# Shaping a minibinder for the relaxosome protein MobC

How does a small helical protein grip a surface where oily side chains lie among charged and polar ones? This site on MobC, a plasmid mobilization relaxosome protein from Flavobacterium, poses that problem: a binder must cover nonpolar patches without stranding polar groups away from water. All structures and effects here come from computational prediction, not from measurement.

Target sequence: MEDQQNNRTKWLHVRLKPEEFEKLQKRFRRSACLKMSDFLRRHLMKKPLINNYRNRSLDDFMDEMIILRKELNAIGNNLNQTVKRLHTLNQIHEFRQWLTAYELEKRILSNKIDDIKKRIQNIAEKWLQ

Starting binder, 63 residues: MSRDDRRRTRLMELMAELLVTIAVLDGKPGSAADFASAFDQAAGEGDPEEMERLLRDFKEEIL

Folding the sequences together gives this model.
């Protein structure tokens, strides 16, 4: 529990149409924010994005790369948690099960990393030339 | 520095962060450290052409 969250004492309430909420969730999923509340605070405290409208292709690359960063961080965290679980094992059948799960997780991870590499390469080819 | 220059520099920095992370996950932390050091030096010297060259070369090494 973080001290900044405990110090916030004011509420803002708005009603949204269902389609508005889905659009907001889609934007949240593309952001680097892990919590919707953090995403909303950052959006509300920023200047209007009217000046950024003319540079939409750069913003689209940024948005995709922020999503990729979020995906990579999640992968790293999951692998770290799987390795930490190793030291809690006491019996050989638990280790055998852990090893089977670890190998499957590594294969899934490798496939996701390859997909992320292709997406970054596509962005770089369009941008870095 | 123009708005497009700032955005291009920020995109280079974000791409560098992603490539470093990928290289570490691929078991190449030494290559990642060498790239990160060179990239930070180019950024500190305000040399966007060197930043871009380093990115392109590291991208080809990792991807």
């Amino acid at each position: 529990m973080e001290d900044q969250q405990n110090n916030r004492t004011k509420w803002l309430h708005v009603r949204l149409k269902p389609e508005e909420f889905e659009k907001l969730q889609k934007r949240f999923r593309r952001s680097a924010c892990l919590k919707m509340s953090d995403f909303l605070r950052r959006h509300l405290m920023k200047k209007p994005l009217i000046n950024n409208y003319r540079n939409r292709s750069l913003d689209d690359f940024m948005d995709e790369m922020i999503i990729l960063r979020k995906e990579l961080n999640a992968i790293g965290n999951n692998l770290n948690q799987t390795v930490k679980r190793l030291h809690t094992l006491n019996q050989i059948h638990e280790f055998r099960q852990w090893l089977t799960a670890y190998e499957l997780e590594k294969r899934i991870l490798s496939n996701k990393i390859d997909d992320i590499k292709k997406r970054i390469q596509n962005i770089a080819e369009k941008w870095l030339q | 520095m123009s708005r497009d220059d700032r955005r291009r520099t920020r995109l280079m920095e974000l791409m560098a962060e992603l490539l470093v992370t990928i290289a570490v996950l691929d078991g190449k932390p030494g290559s990642a450290a060498d790239f990160a050091s060179a990239f930070d030096q180019a950024a500190g010297e305000g040399d966007p052409e060197e930043m871009e060259r380093l990115l392109r070369d590291f991208k080809e090494e990792i991807l």

Each mutant is built on the running best and compared with it. Substitutions are always in the binder.

## D to Y at position 4, D to E at position 5

Early in the binder's first helix, D4 hydrogen-bonds to target N55, while D5 has no steady partner. What do these substitutions do?

The modelled interaction gets stronger, and both stay. Y4 lies against target R54 and L58, binder L55 gains contact with target L128, and E5 remains unengaged. The ring's added surface probably matters, though it is not tested alone.

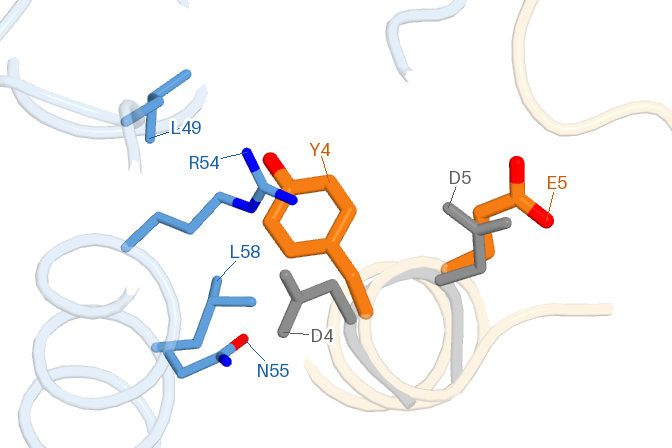
D to Y at position 4 and D to E at position 5 near target R54, N55 and L58, with old side chains gray, new ones orange and target residues blue. Only one of the repeated predictions is pictured each time, with dashes for its possible hydrogen bonds; the description keeps to bonds found in a majority of the models.

## R to K at position 7, L to A at position 18

Binder R7 forms a salt bridge with target D59, and L18 contacts target M65, L68, R69 and I120. Can both shrink?

Predicted binding is stronger, so this becomes the running best. K7 keeps the bridge and adds contact with target M62, while A18 only grazes the target. Less bulk may let the helix settle, but either substitution could be responsible.

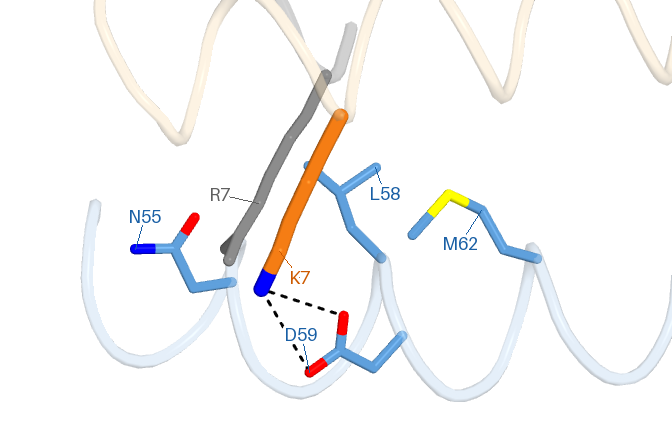
R to K at position 7, near target D59 and M62.

## R to V at position 8, E to W at position 52

Binder R8 rests on target W127, and E52, in the third helix, on target L128. Do nonpolar replacements suit these neighbors?

The pair is expected to hurt badly. V8 still meets W127 and W52 reaches both residues, but binder Y4 loses target R54 and binder L55 loses W127. The new shapes may displace existing packing.

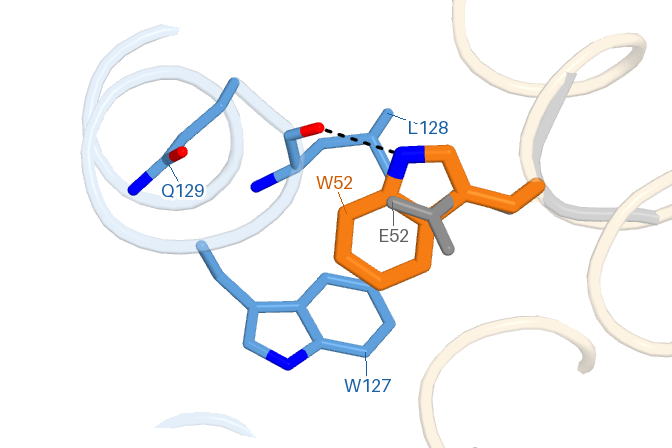
E to W at position 52, near target W127 and L128.

## I to L at position 22, I to M at position 62

Binder I22 contacts target L72 and K117, and I62 just brushes K117. Do such conservative substitutions matter?

Predicted binding is weaker. L22 keeps the same partners, and binder M62 has no steady one. These contacts offer little explanation.

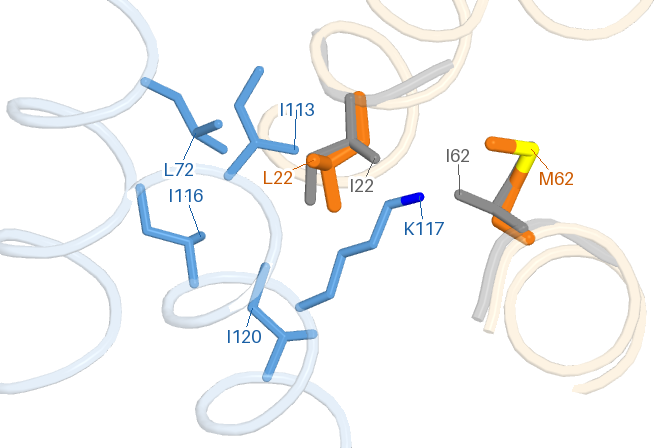
I to L at position 22 and I to M at position 62, near target L72 and K117.

## M to F at position 15

Binder M15 nestles among target M65, I120, I123, A124 and W127. How does an aromatic ring fare here?

The modelled interaction gets weaker. F15 touches the same residues, suggesting that flexible methionine fits this hydrophobic pocket better than a rigid ring.

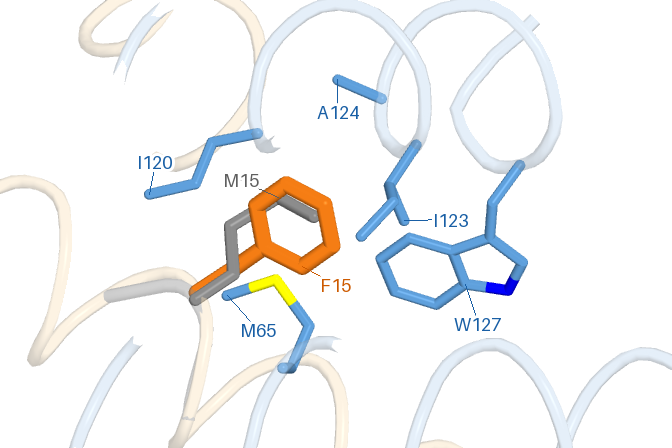
M to F at position 15, near target M65, I120 and W127.

## M to G at position 15, A to L at position 18

Binder M15 occupies that pocket, while A18 lightly touches target M65, L72 and I120. What if the bulk moves along the helix?

Predicted binding is much weaker, and the model cannot place the binder reliably. The starting design accommodates L18, so suspicion falls mainly on glycine, which would empty the pocket and loosen the helix.

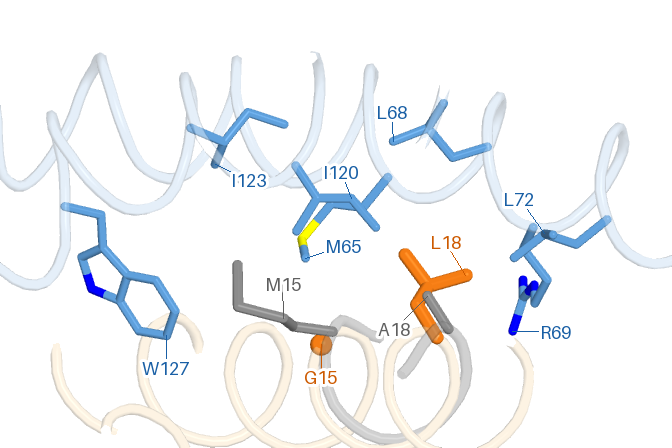
M to G at position 15 and A to L at position 18, near target M65, L72 and I120.

## R to I at position 10, M to Y at position 15

Binder R10 leans on target M62, and M15 sits in its pocket. What follows from a branched chain and a phenol ring?

The modelled interaction gets far weaker. I10 retains M62, while Y15 hydrogen-bonds to the backbone of target I120 but loses I123. A ring may again fit poorly, although I10 could share the blame.

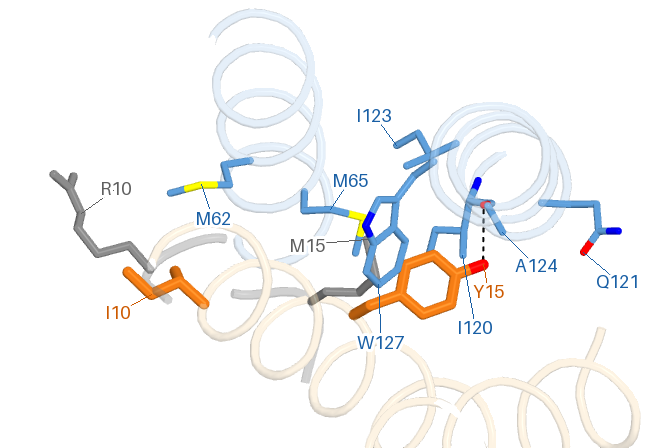
R to I at position 10 and M to Y at position 15, near target M62, I120 and I123.

## M to L at position 12, T to Y at position 21

Binder M12 touches target W127, and T21 touches target L72. Is there room for these replacements?

Together they are expected to hurt considerably. L12 keeps W127, and Y21 hydrogen-bonds to the backbone of target L72 and G76. However, binder L55 and L63 lose target W127 and I120, respectively, perhaps because the bulky ring shifts the binder.

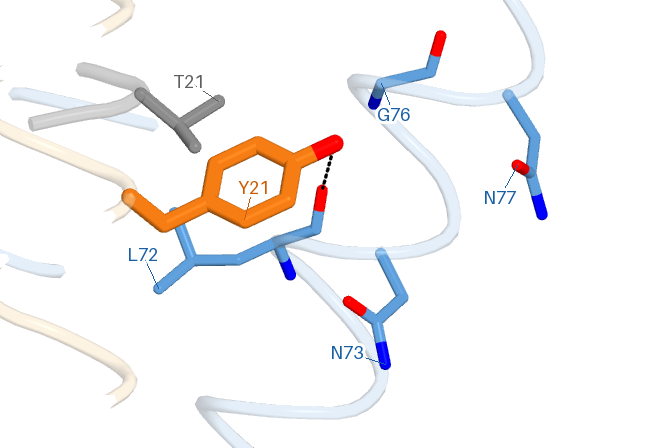
T to Y at position 21, near target L72, N73 and G76.

## M to K at position 15, D to E at position 26

Binder M15 has nonpolar neighbors, and D26 forms a salt bridge with target K117. How do a new charge and a longer acid perform?

Predicted binding is far weaker, with no dependable placement of the binder. Burying lysine's charge is the likelier cause, though E26 is not tested separately.

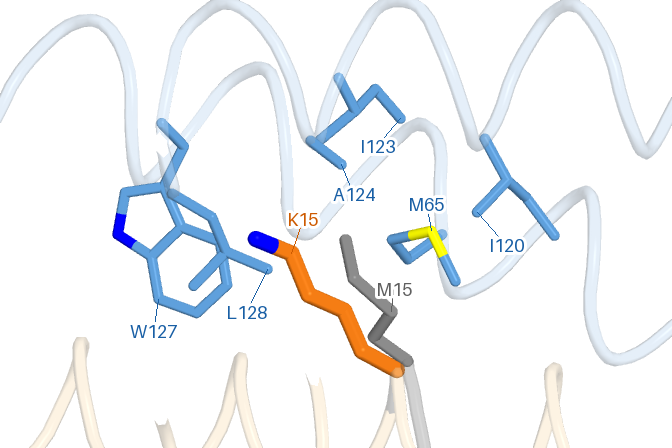
M to K at position 15, shown on the earlier design's pose near target M65, I120 and W127.

## R to E at position 3, T to K at position 21

Binder R3 has no steady partner, and T21 meets target L72. What comes of reversing one charge and adding another?

The modelled interaction gets stronger, and both are carried forward. K21 keeps L72 and hydrogen-bonds to target N73, while E3 makes no steady contact. Binder E17 and L25 gain packing against target R69 and I75, respectively, though Y4 loses a hydrogen bond to target R54. Slender lysine plausibly reaches a polar partner without tyrosine's crowding.

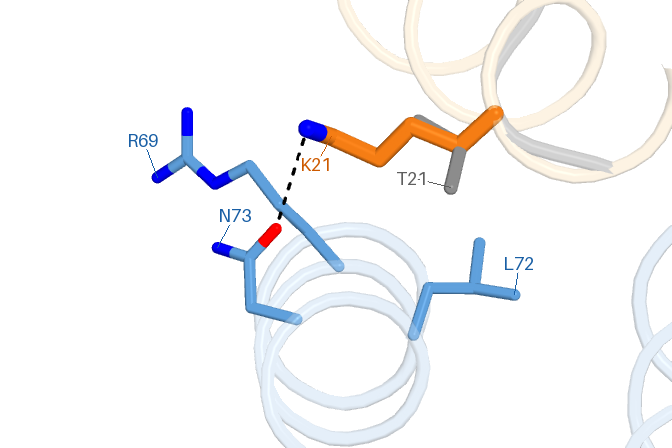
T to K at position 21, near target L72 and N73.

## S to A at position 2, L to V at position 11

Binder S2 makes no steady contact, whereas L11 sits against target F61, M62, M65 and W127. Does trimming them matter?

It is expected to hurt greatly. A2 stays unengaged, and V11 loses F61 and M65, so valine is probably too short.

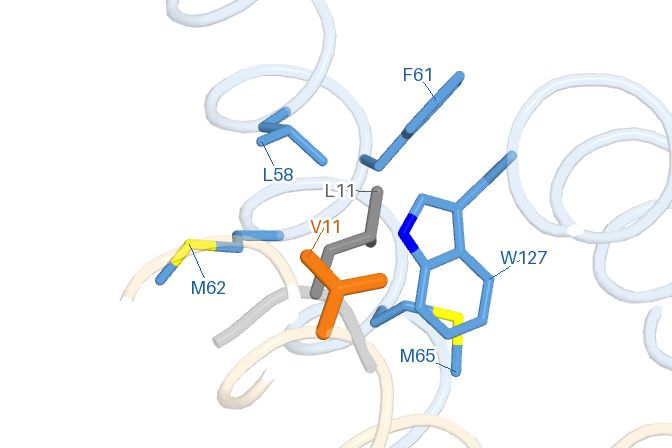
L to V at position 11, near target F61, M62, M65 and W127.

## R to N at position 8

Binder R8 lies against target W127. What does a short, neutral amide do there?

Predicted binding is stronger, making this the running best. N8 still touches W127 and now hydrogen-bonds to it. That bond likely outweighs the contact lost between binder L55 and target L128.

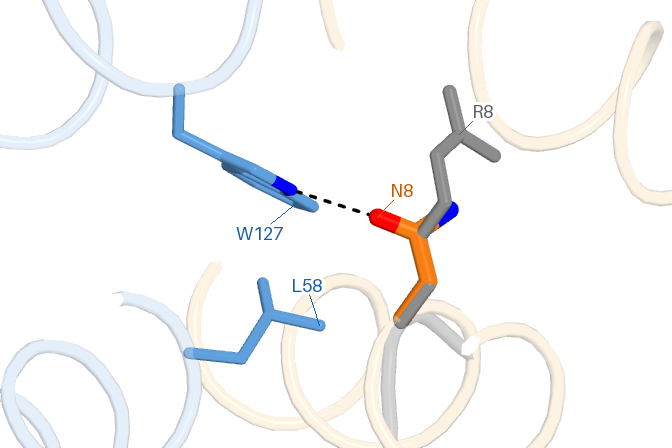
R to N at position 8, near target L58 and W127.

## L to N at position 11

Binder L11 now contacts target F61, M62 and W127. Does an amide suit this position too?

The modelled interaction gets much weaker. N11 hydrogen-bonds to the backbone of target L58 but loses F61, as valine does, and other binder contacts fall away. The position seems to need leucine's nonpolar reach.

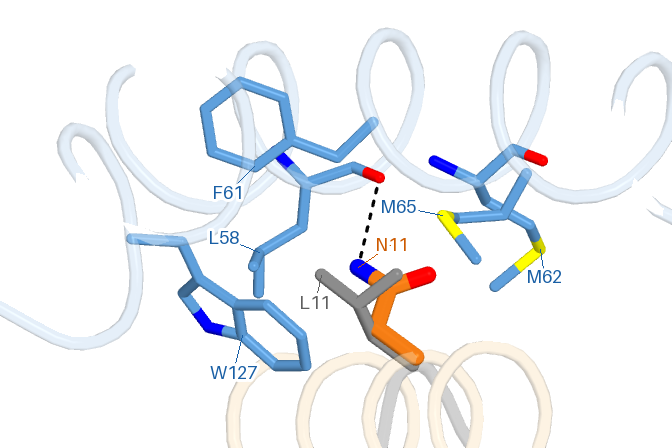
L to N at position 11, near target L58, F61 and W127.

## N to L at position 8, R to W at position 10

Binder N8 hydrogen-bonds to target W127. R10 touches target M62 but lies near the like charge of target R69. How do hydrophobic replacements compare?

Predicted binding is much weaker. L8 adds contact with target L58 but forfeits the hydrogen bond, and W10 keeps M62. Losing that bond may outweigh any relief from repulsion, though the effects cannot be separated.

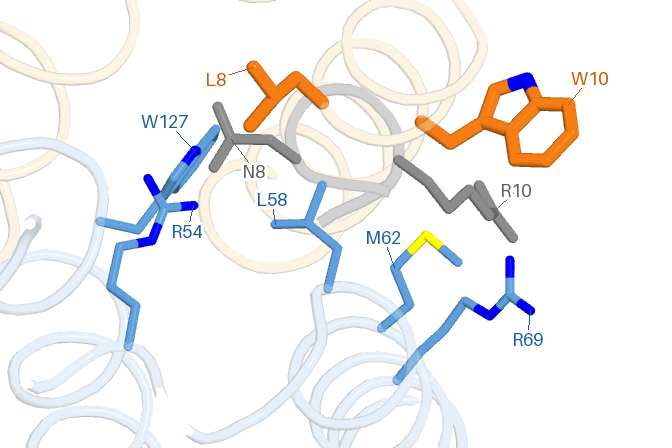
N to L at position 8 and R to W at position 10, near target L58, M62 and W127.

## L to A at position 25

Binder L25 spans target I75 and I113. Is its bulk needed?

The substitution is expected to hurt. A25 only skims I113, and binder I22 loses target L72, suggesting that leucine anchors this end of the helix.

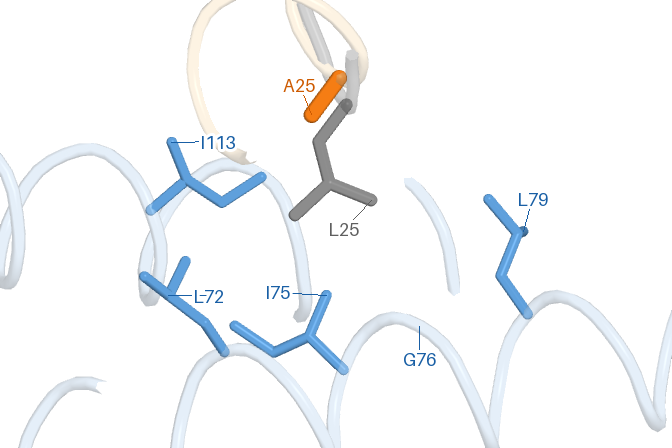
L to A at position 25, near target I75 and I113.

## E to Y at position 3, L to A at position 14

Binder E3 grazes target N55, while L14 covers target M62, M65 and I66. What happens when one grows and the other shrinks?

The modelled interaction gets weaker. Y3 finds no steady partner and A14 retains only M62, which binder K7 and R10 both lose. The missing leucine is the probable cause.

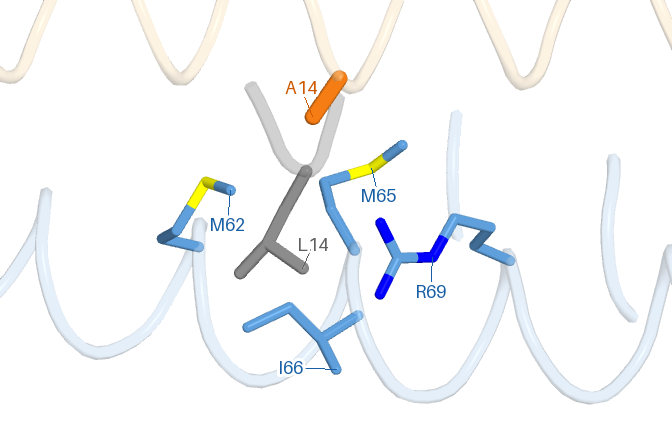
L to A at position 14, near target M62, M65 and I66.

## What this target wants

The best design overall is the mutant with R to N at position 8. It carries E3, Y4, E5, K7, N8, A18 and K21, and its predicted binding is much stronger than the starting binder's.

Final binder: MSEYERKNTRLMELMAEALVKIAVLDGKPGSAADFASAFDQAAGEGDPEEMERLLRDFKEEIL

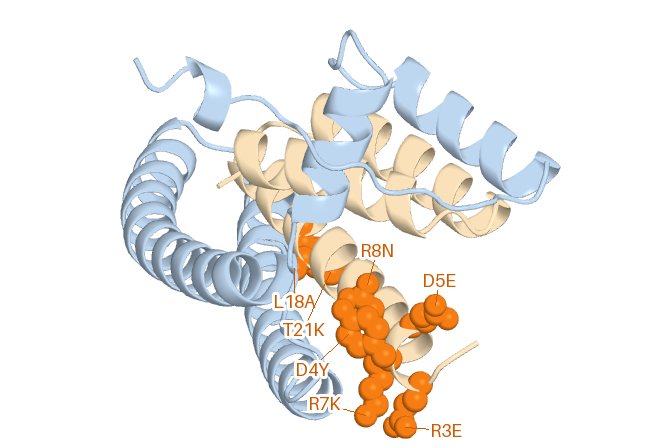
The final complex, with the target pale blue, the binder pale orange and side chains that differ from the start as orange spheres.

The predictions favor a nonpolar stripe along the binder's first helix: leucine at 11 reaching target F61, leucine at 14 over target M62 and I66, flexible methionine at 15 between target M65 and W127, and leucine at 25 against target I75 and I113. Alanine suffices at 18.

Around that stripe, they favor a small amide at 8 for target W127 and, with less certain individual credit, tyrosine at 4 and lysines at 7 and 21. Binder E17 and D26 pair with target R69 and K117, while the third helix rests on target A124, W127 and L128.

They disfavor shortening the stripe's leucines, making position 11 polar, or putting rings, glycine or charge at 15. Bulky aromatics at 10, 21 and 52 also look risky, though each is tried only alongside another substitution.